Researcher: The target is a bacterial alpha-1,6-glucosidase domain-containing protein: NANIKPAPADIAYARDTFRDLLAIRSSSTLFRLRTAEDIKQRLRFFNTGPSQVPTVIAAHIDGKGYAGARFKSITYLINVDKVAQRITVDEEKGRNYQLHPVHTRMTAGDKRVASEAKYDKTTGTYVIPARSAVVFVEN

The starting minibinder is: SDKAWAALADFILDGYMDDEQKKEFKKGLKEMKKEYGLSDETVKAFIKAVESDDPFAFYQALLS

A model of the two together, with the target as the first chain:
């Protein structure tokens, strides 16, 4: 399309989002589980049943006892849809989650995460903004 | 380069890169690899994701 010209804000958004997600990745060895056995024991995908939201990946990583984890656990969610998505995961009830600190710092590239992403511990319900990756952590 | 970041912005926002954007992203990926200390495995995963038009794969490569 000859008339498509990316806006400077879109370039900065992409660069800052890329930088933020790499910073989150670097913050914990849970994003770099070393063995197939660690993956089998610690990583669990949700939103996989017959009522799945097809544009969302959601996964939990158990960090208890894992060197360099820095968090007791992590749940990350990726929403590739152009609208915000909501998923409810019964086994995620009762977690003591906060957004990863990178999402809430002043230099965060995607301000929608801090203002729009939600986790409800009573229901195990997540809200994920459109076109975003969101990481919740338990300290 | 700005062209590589613009291609990535379109991929994130629209889920797609055309062939020219894929070329520009792959060219810029060498600079990104150096700047951010990305592994060869991560670079290959990024290339695979954009060649497959798969933004899930791209986000997962960033997080794993």
């Amino acid at each position: 399309n000859a008339n498509i010209k990316p806006a400077p804000a879109d370039i900065a958004y992409a660069r800052d989002t890329f930088r933020d997600l790499l910073a989150i990745r670097s913050s914990s060895t849970l994003f770099r589980l070393r063995t197939a056995e660690d993956i089998k024991q610690r990583l669990r995908f949700f939103n996989t049943g017959p009522s799945q939201v097809p544009t969302v990946i959601a996964a939990h990583i158990d960090g208890k006892g894992y060197a360099g984890a820095r968090f007791k656990s992590i749940t990350y969610l990726i929403n590739v849809d152009k609208v915000a998505q909501r998923i409810t995961v019964d086994e995620e009830k009762g977690r003591n989650y906060q957004l990863h600190p990178v999402h809430t710092r002043m230099t965060a590239g995607d301000k929608r995460v801090a203002s729009e992403a939600k986790y409800d511990k009573t229901t195990g319900t997540y809200v994920i903004p459109a076109r975003s990756a969101v990481v919740f952590v338990e300290n | 380069s700005d062209k590589a970041w613009a291609a990535l912005a379109d991929f994130i926002l629209d889920g797609y890169m055309d062939d020219e954007q894929k070329k520009e992203f792959k060219k810029g990926l060498k600079e990104m690899k150096k700047e951010y200390g990305l592994s060869d495995e991560t670079v290959k995963a990024f290339i695979k994701a954009v060649e497959s038009d798969d933004p899930f794969a791209f986000y997962q490569a960033l997080l794993s």

Modeller: All structures and outcomes here are computational predictions, not measurements.

Researcher: How does mutating the binder's alanine 6 to valine affect predicted recognition of the target?

Modeller: Predicted recognition suffers, so alanine stays. In the binder's first helix, Ala6 rests against target Pro6 and Ile11. Valine keeps only Ile11, and binder Leu8 loses contact with target Ala14. A side chain that branches beside the backbone may fit this helix poorly.

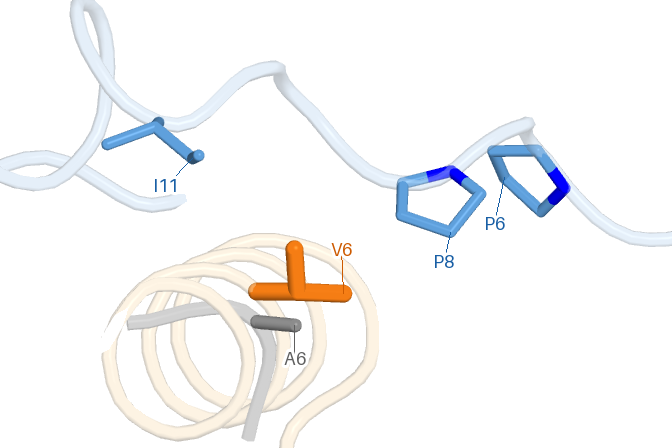
Alanine 6 to valine near target Pro6, Pro8 and Ile11, with the old side chain gray, the new orange and target residues blue. Throughout, dashed lines are the polar contacts of just the one model drawn; some don't hold up in repeat predictions, and the text doesn't count them.

Researcher: Do alanine 6 to isoleucine and leucine 38 to tyrosine together weaken or strengthen modelled binding?

Modeller: They weaken it greatly and are dropped. Isoleucine retains target Pro6 and Ile11, while the loop tyrosine adds target Phe18 to leucine's contact with Leu22. These contacts don't explain the loss. Isoleucine branches like valine, but either mutation could be responsible.

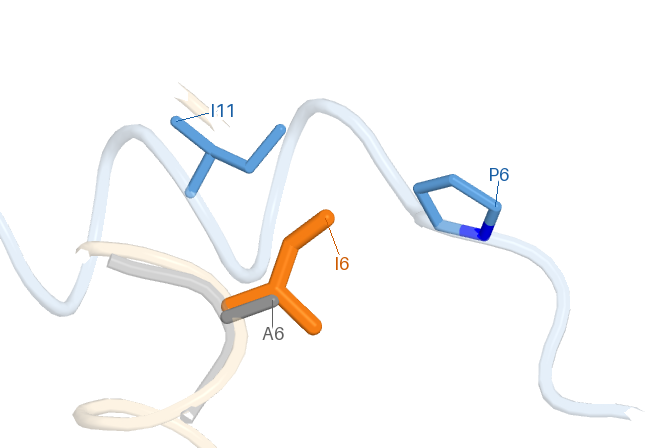
Alanine 6 to isoleucine near target Pro6 and Ile11.

Researcher: Would a candidate with phenylalanine 56 to leucine and leucine 63 to alanine be expected to bind less well?

Modeller: No, about as well, and the parent sequence stays. Both shrink hydrophobic side chains in the fourth helix. Position 56 loses target Val56 but keeps Thr55, Ile57, Ile78 and Val80; position 63 loses target Leu21 and Phe31 but keeps Tyr76. Some contacts elsewhere disappear too, though a new backbone hydrogen bond from binder Leu62 to target Arg25 may compensate.

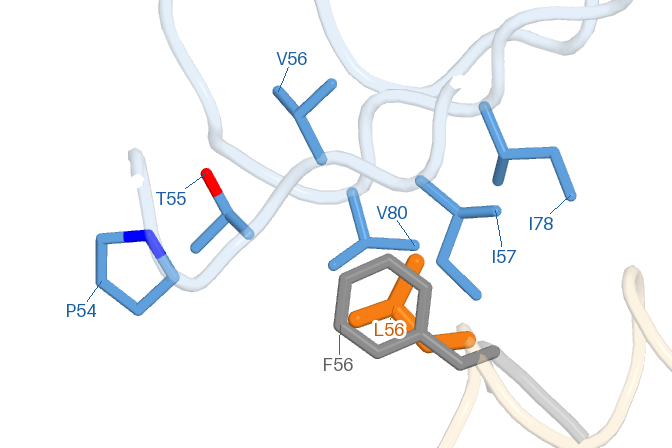
Phenylalanine 56 to leucine near target Thr55, Val56, Ile57, Ile78 and Val80.

Researcher: Tell me whether threonine 42 to methionine leaves predicted binding better or worse.

Modeller: Better, and this becomes the parent sequence. In the third helix, threonine's hydrogen bond to target Arg25 gives way to packing, plausibly because flexible methionine can lie along arginine's hydrocarbon stretch. Binder Leu38 also gains target Phe18, binder Gln60 gains target Ile57, and binder Leu62 forms a backbone hydrogen bond to that arginine.

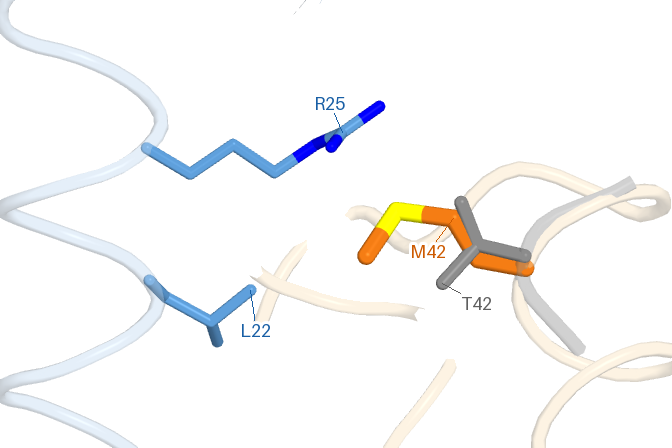
Threonine 42 to methionine near target Leu22 and Arg25.

Researcher: Does glutamine 60 to asparagine cost any computed binding?

Modeller: No, it holds, though the mutation isn't kept. This fourth-helix glutamine touches target Ile57 and Ile78 and hydrogen-bonds to Tyr76. The shorter asparagine only grazes the isoleucines, suggesting those contacts contribute little.

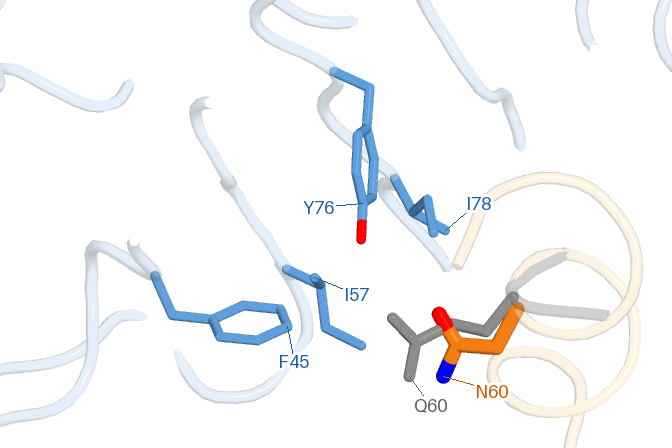
Glutamine 60 to asparagine near target Ile57, Tyr76 and Ile78.

Researcher: With aspartate 2 to serine and methionine 42 to glycine, is the candidate predicted to bind less well?

Modeller: Yes, far less well, so both are discarded. Serine gives up a faint contact with target Ile11, and glycine has no side chain to lay against target Arg25. Hydrogen bonds from binder Gln60 and Leu62 also vanish. Losing methionine's packing and loosening its helix seems the likelier cause, but the mutations aren't separated.

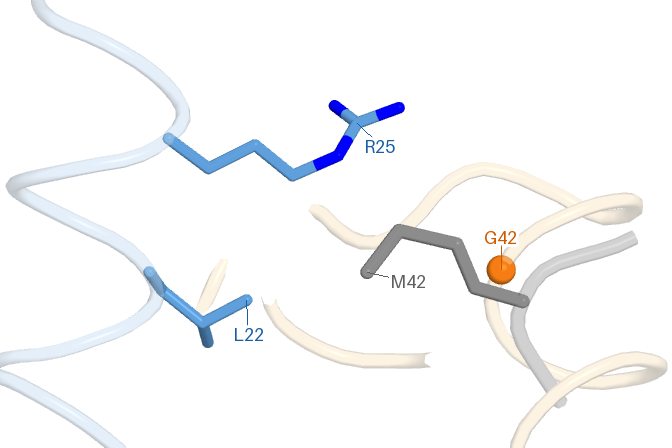
Methionine 42 to glycine near target Leu22 and Arg25.

Researcher: What does phenylalanine 11 to leucine do to predicted recognition?

Modeller: Recognition improves in the model, making this the parent sequence. Neither side chain at this first-helix position steadily touches the target, and binder Gln60 loses its hydrogen bond to target Tyr76. The contacts leave the gain unexplained.

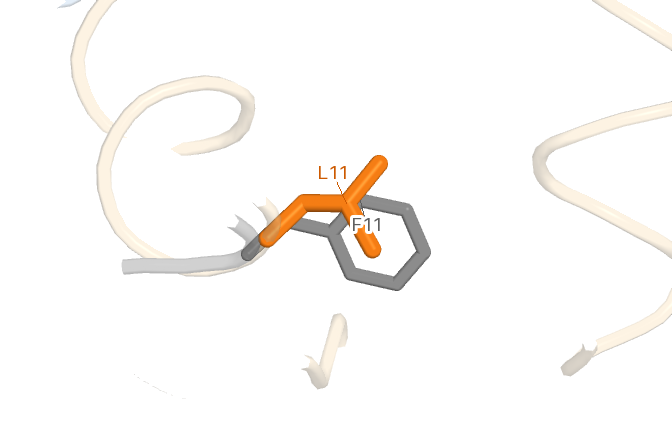
Phenylalanine 11 to leucine, with no target residue close enough to draw.

Researcher: Does leucine 13 to lysine weaken or strengthen modelled binding?

Modeller: Neither; it's steady, and leucine stays. From the first helix, leucine lies against target Asp10 and Tyr13. Lysine instead makes a salt bridge with that aspartate and a backbone hydrogen bond to target Arg131. Pairing charges may merely offset the lost packing.

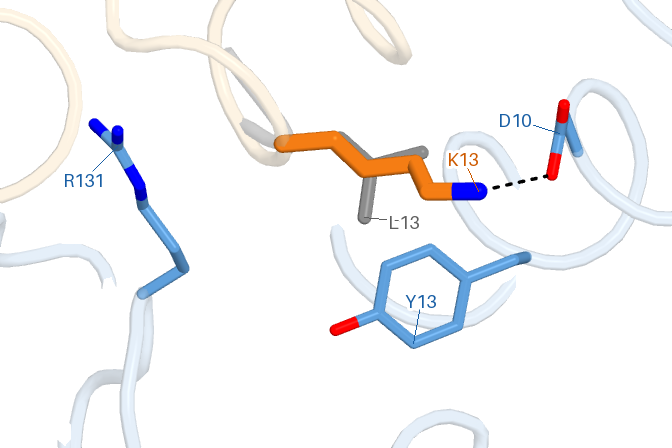
Leucine 13 to lysine near target Asp10, Tyr13 and Arg131.

Researcher: Would the proline 55 to glycine candidate be expected to bind less well than the parent sequence?

Modeller: Yes, less well, so proline remains. Its ring sits against target Val80, which glycine hardly reaches. Binder Ala61 loses a backbone hydrogen bond to target Arg25, although binder Gln60 regains its bond to target Tyr76. Proline probably supplies both a nonpolar surface and stiffness in the loop before the fourth helix.

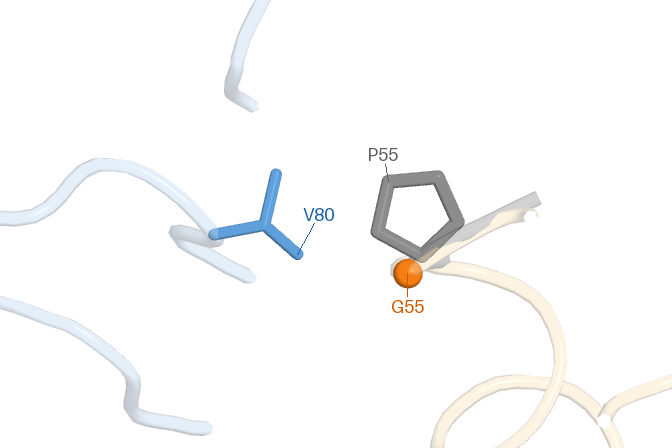
Proline 55 to glycine near target Val80.

Researcher: Tell me whether phenylalanine 46 to tryptophan with leucine 62 to lysine makes predicted binding better or worse.

Modeller: Far worse, and neither is kept. In the parent sequence, third-helix Phe46 meets target Phe18, while fourth-helix Leu62 covers target Leu21 and Leu22. The candidate cannot be placed reliably, so its contacts are unknown. Burying lysine's charge among leucines could be costly, as could tryptophan's bulk.

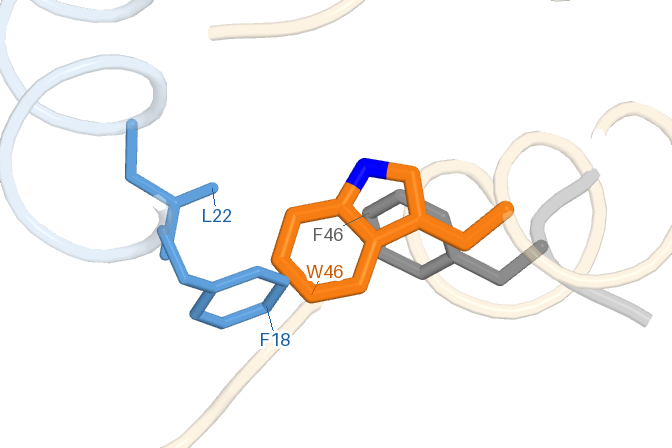
Phenylalanine 46 to tryptophan, laid onto the parent sequence's pose near target Phe18 and Leu22.

Researcher: Now that the binder carries Leu11, does glutamine 60 to asparagine cost any computed binding?

Modeller: Again it holds, and glutamine stays. Packing against target Ile57 fades to glancing contact with Ile57 and Ile78, and binder Ala61 loses its bond to target Arg25. Glutamine's extra reach still seems dispensable.

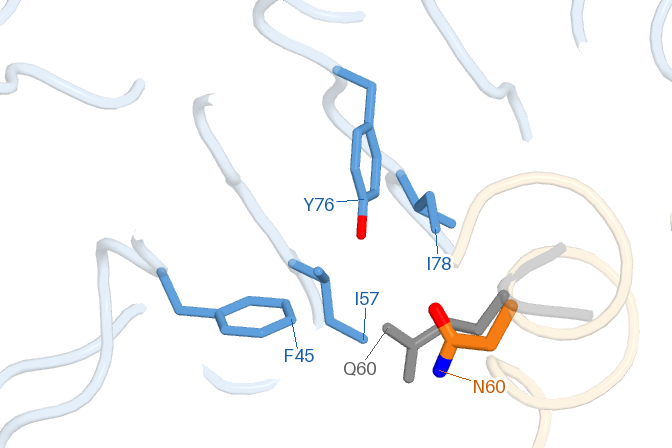
Glutamine 60 to asparagine beside target Phe45, Ile57, Tyr76 and Ile78.

Researcher: Is the phenylalanine 46 to glutamate candidate predicted to bind less well?

Modeller: No, about as well, though it isn't adopted. The charged glutamate loses contact with target Phe18, but binder Leu62 picks up that ring and binder Phe58 gains target Leu21. Neighbouring hydrophobic residues may cover the gap.

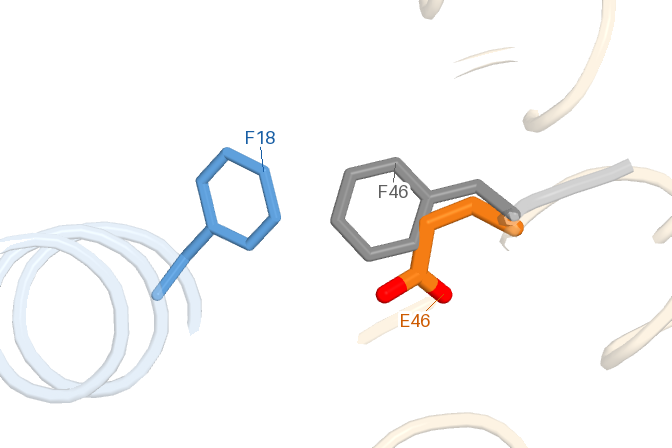
Phenylalanine 46 to glutamate near target Phe18.

Researcher: How does aspartate 14 to glutamine affect modelled recognition?

Modeller: It looks essentially the same, so aspartate remains. This first-helix position goes from brushing target Arg131 to making a backbone hydrogen bond with it, while binder Ala61 loses its bond to target Arg25. The negative charge appears unnecessary.

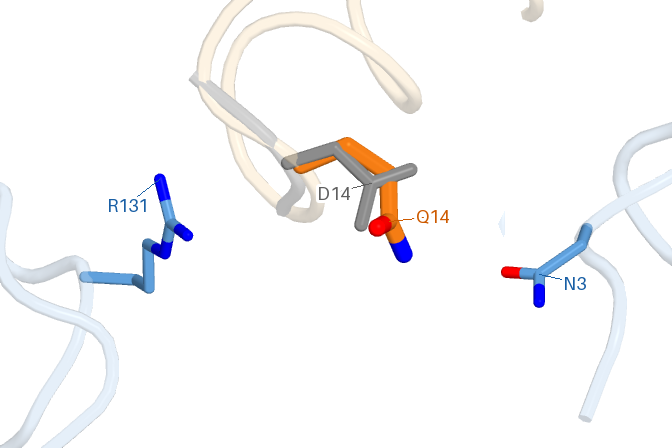
Aspartate 14 to glutamine near target Asn3 and Arg131.

Researcher: Does phenylalanine 58 to leucine weaken or strengthen predicted binding?

Modeller: Neither, and the parent sequence stands. The smaller fourth-helix side chain loses target Phe18. Possibly in compensation, binder Tyr36 reaches target Arg19, and binder Gln60 and Ser64 gain hydrogen bonds to target Tyr76 and Arg25, respectively.

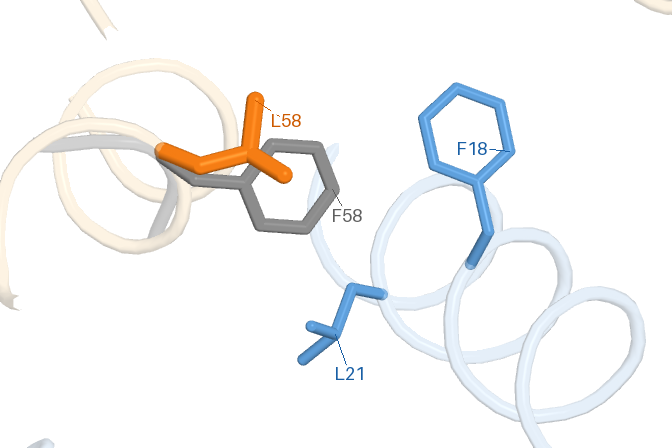
Phenylalanine 58 to leucine near target Phe18 and Leu21.

Researcher: Would the aspartate 14 to glutamate candidate be expected to bind less well?

Modeller: No, about as well, and it isn't carried forward. Glutamate keeps the charge and, like glutamine, turns a faint contact with target Arg131 into a backbone hydrogen bond. Such a bond needn't depend on the side chain, which may explain the tolerance.

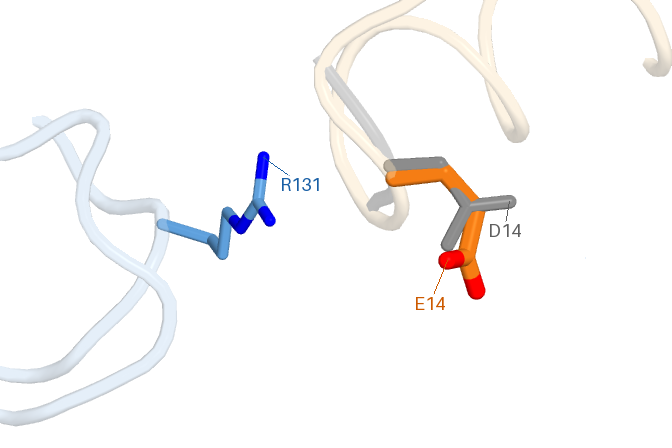
Aspartate 14 to glutamate near target Arg131.

Researcher: Tell me whether isoleucine 12 to leucine with phenylalanine 46 to leucine leaves computed binding better or worse.

Modeller: Better, and both enter the parent sequence. Position 12 still meets target Tyr13, Ala14 and Thr17, and position 46 still meets target Phe18. Binder Tyr59 gains target Ser132, and binder Leu62 gains target Phe18. Leucine suits helices and may let these surfaces settle together, but neither mutation can be credited alone.

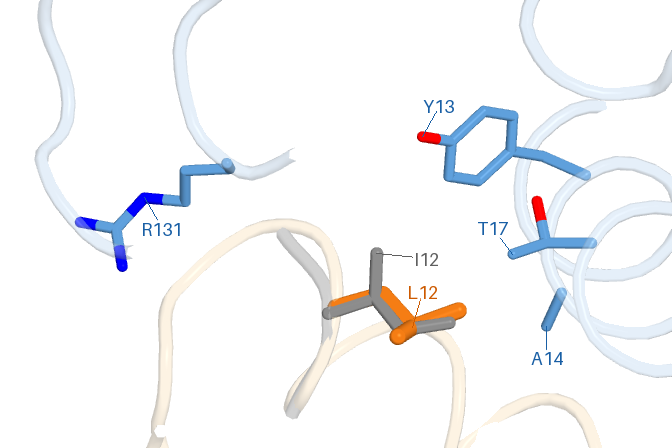
Isoleucine 12 to leucine near target Tyr13, Ala14, Thr17 and Arg131.

Researcher: Do aspartate 2 to glutamate and aspartate 14 to asparagine cost any predicted binding?

Modeller: No, it holds, and both aspartates stay. Either acid at first-helix position 2 touches target Ile11. Asparagine loses the backbone hydrogen bond that binder Asp14 now makes to target Arg131, again suggesting that bond matters little.

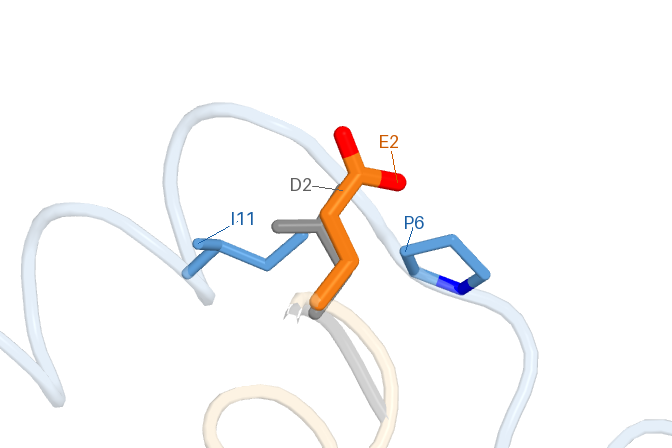
Aspartate 2 to glutamate near target Pro6 and Ile11.

Researcher: Which design comes out best overall?

Modeller: The one combining phenylalanine 11 to leucine, isoleucine 12 to leucine, threonine 42 to methionine and phenylalanine 46 to leucine. Its interface is confidently modelled, and it is predicted to bind far better than the start: SDKAWAALADLLLDGYMDDEQKKEFKKGLKEMKKEYGLSDEMVKALIKAVESDDPFAFYQALLS

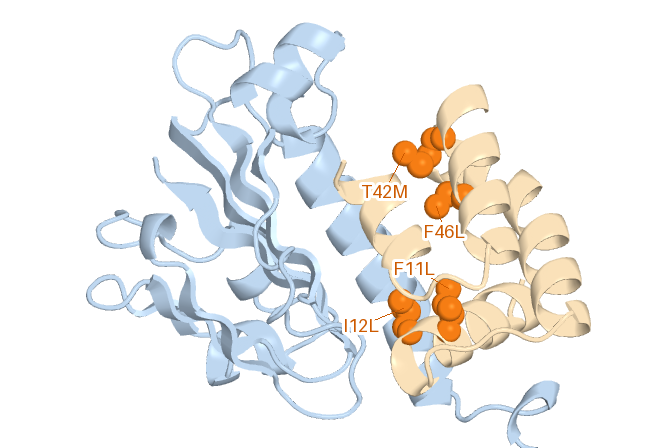
The final complex, with the target pale blue, the binder pale orange and side chains that differ from the start as orange spheres.

Researcher: What does this target want from a binder?

Modeller: The predictions favor a largely hydrophobic face. In the binder's first helix, Trp5, Leu8, Ala9, Leu12 and Leu13 cover the target helix from Asp10 to Phe18. Binder Tyr36, Leu38, Leu46, Phe58 and Leu62 gather around target Phe18 and Leu22, while binder Phe56, Tyr59 and Leu63 cover the patch around target Ile78.

They also favor small alanine at binder position 6, leucine at 11, methionine at 42 against target Arg25, rigid proline at 55, and leucines at 12 and 46 as a pair. Positions 13, 14, 58 and 60 tolerate the substitutions tried, and an added salt bridge brings no clear gain. The predictions argue against valine at 6 and glycine at 55, and against three pairings: isoleucine 6 with tyrosine 38, serine 2 with glycine 42, and tryptophan 46 with lysine 62.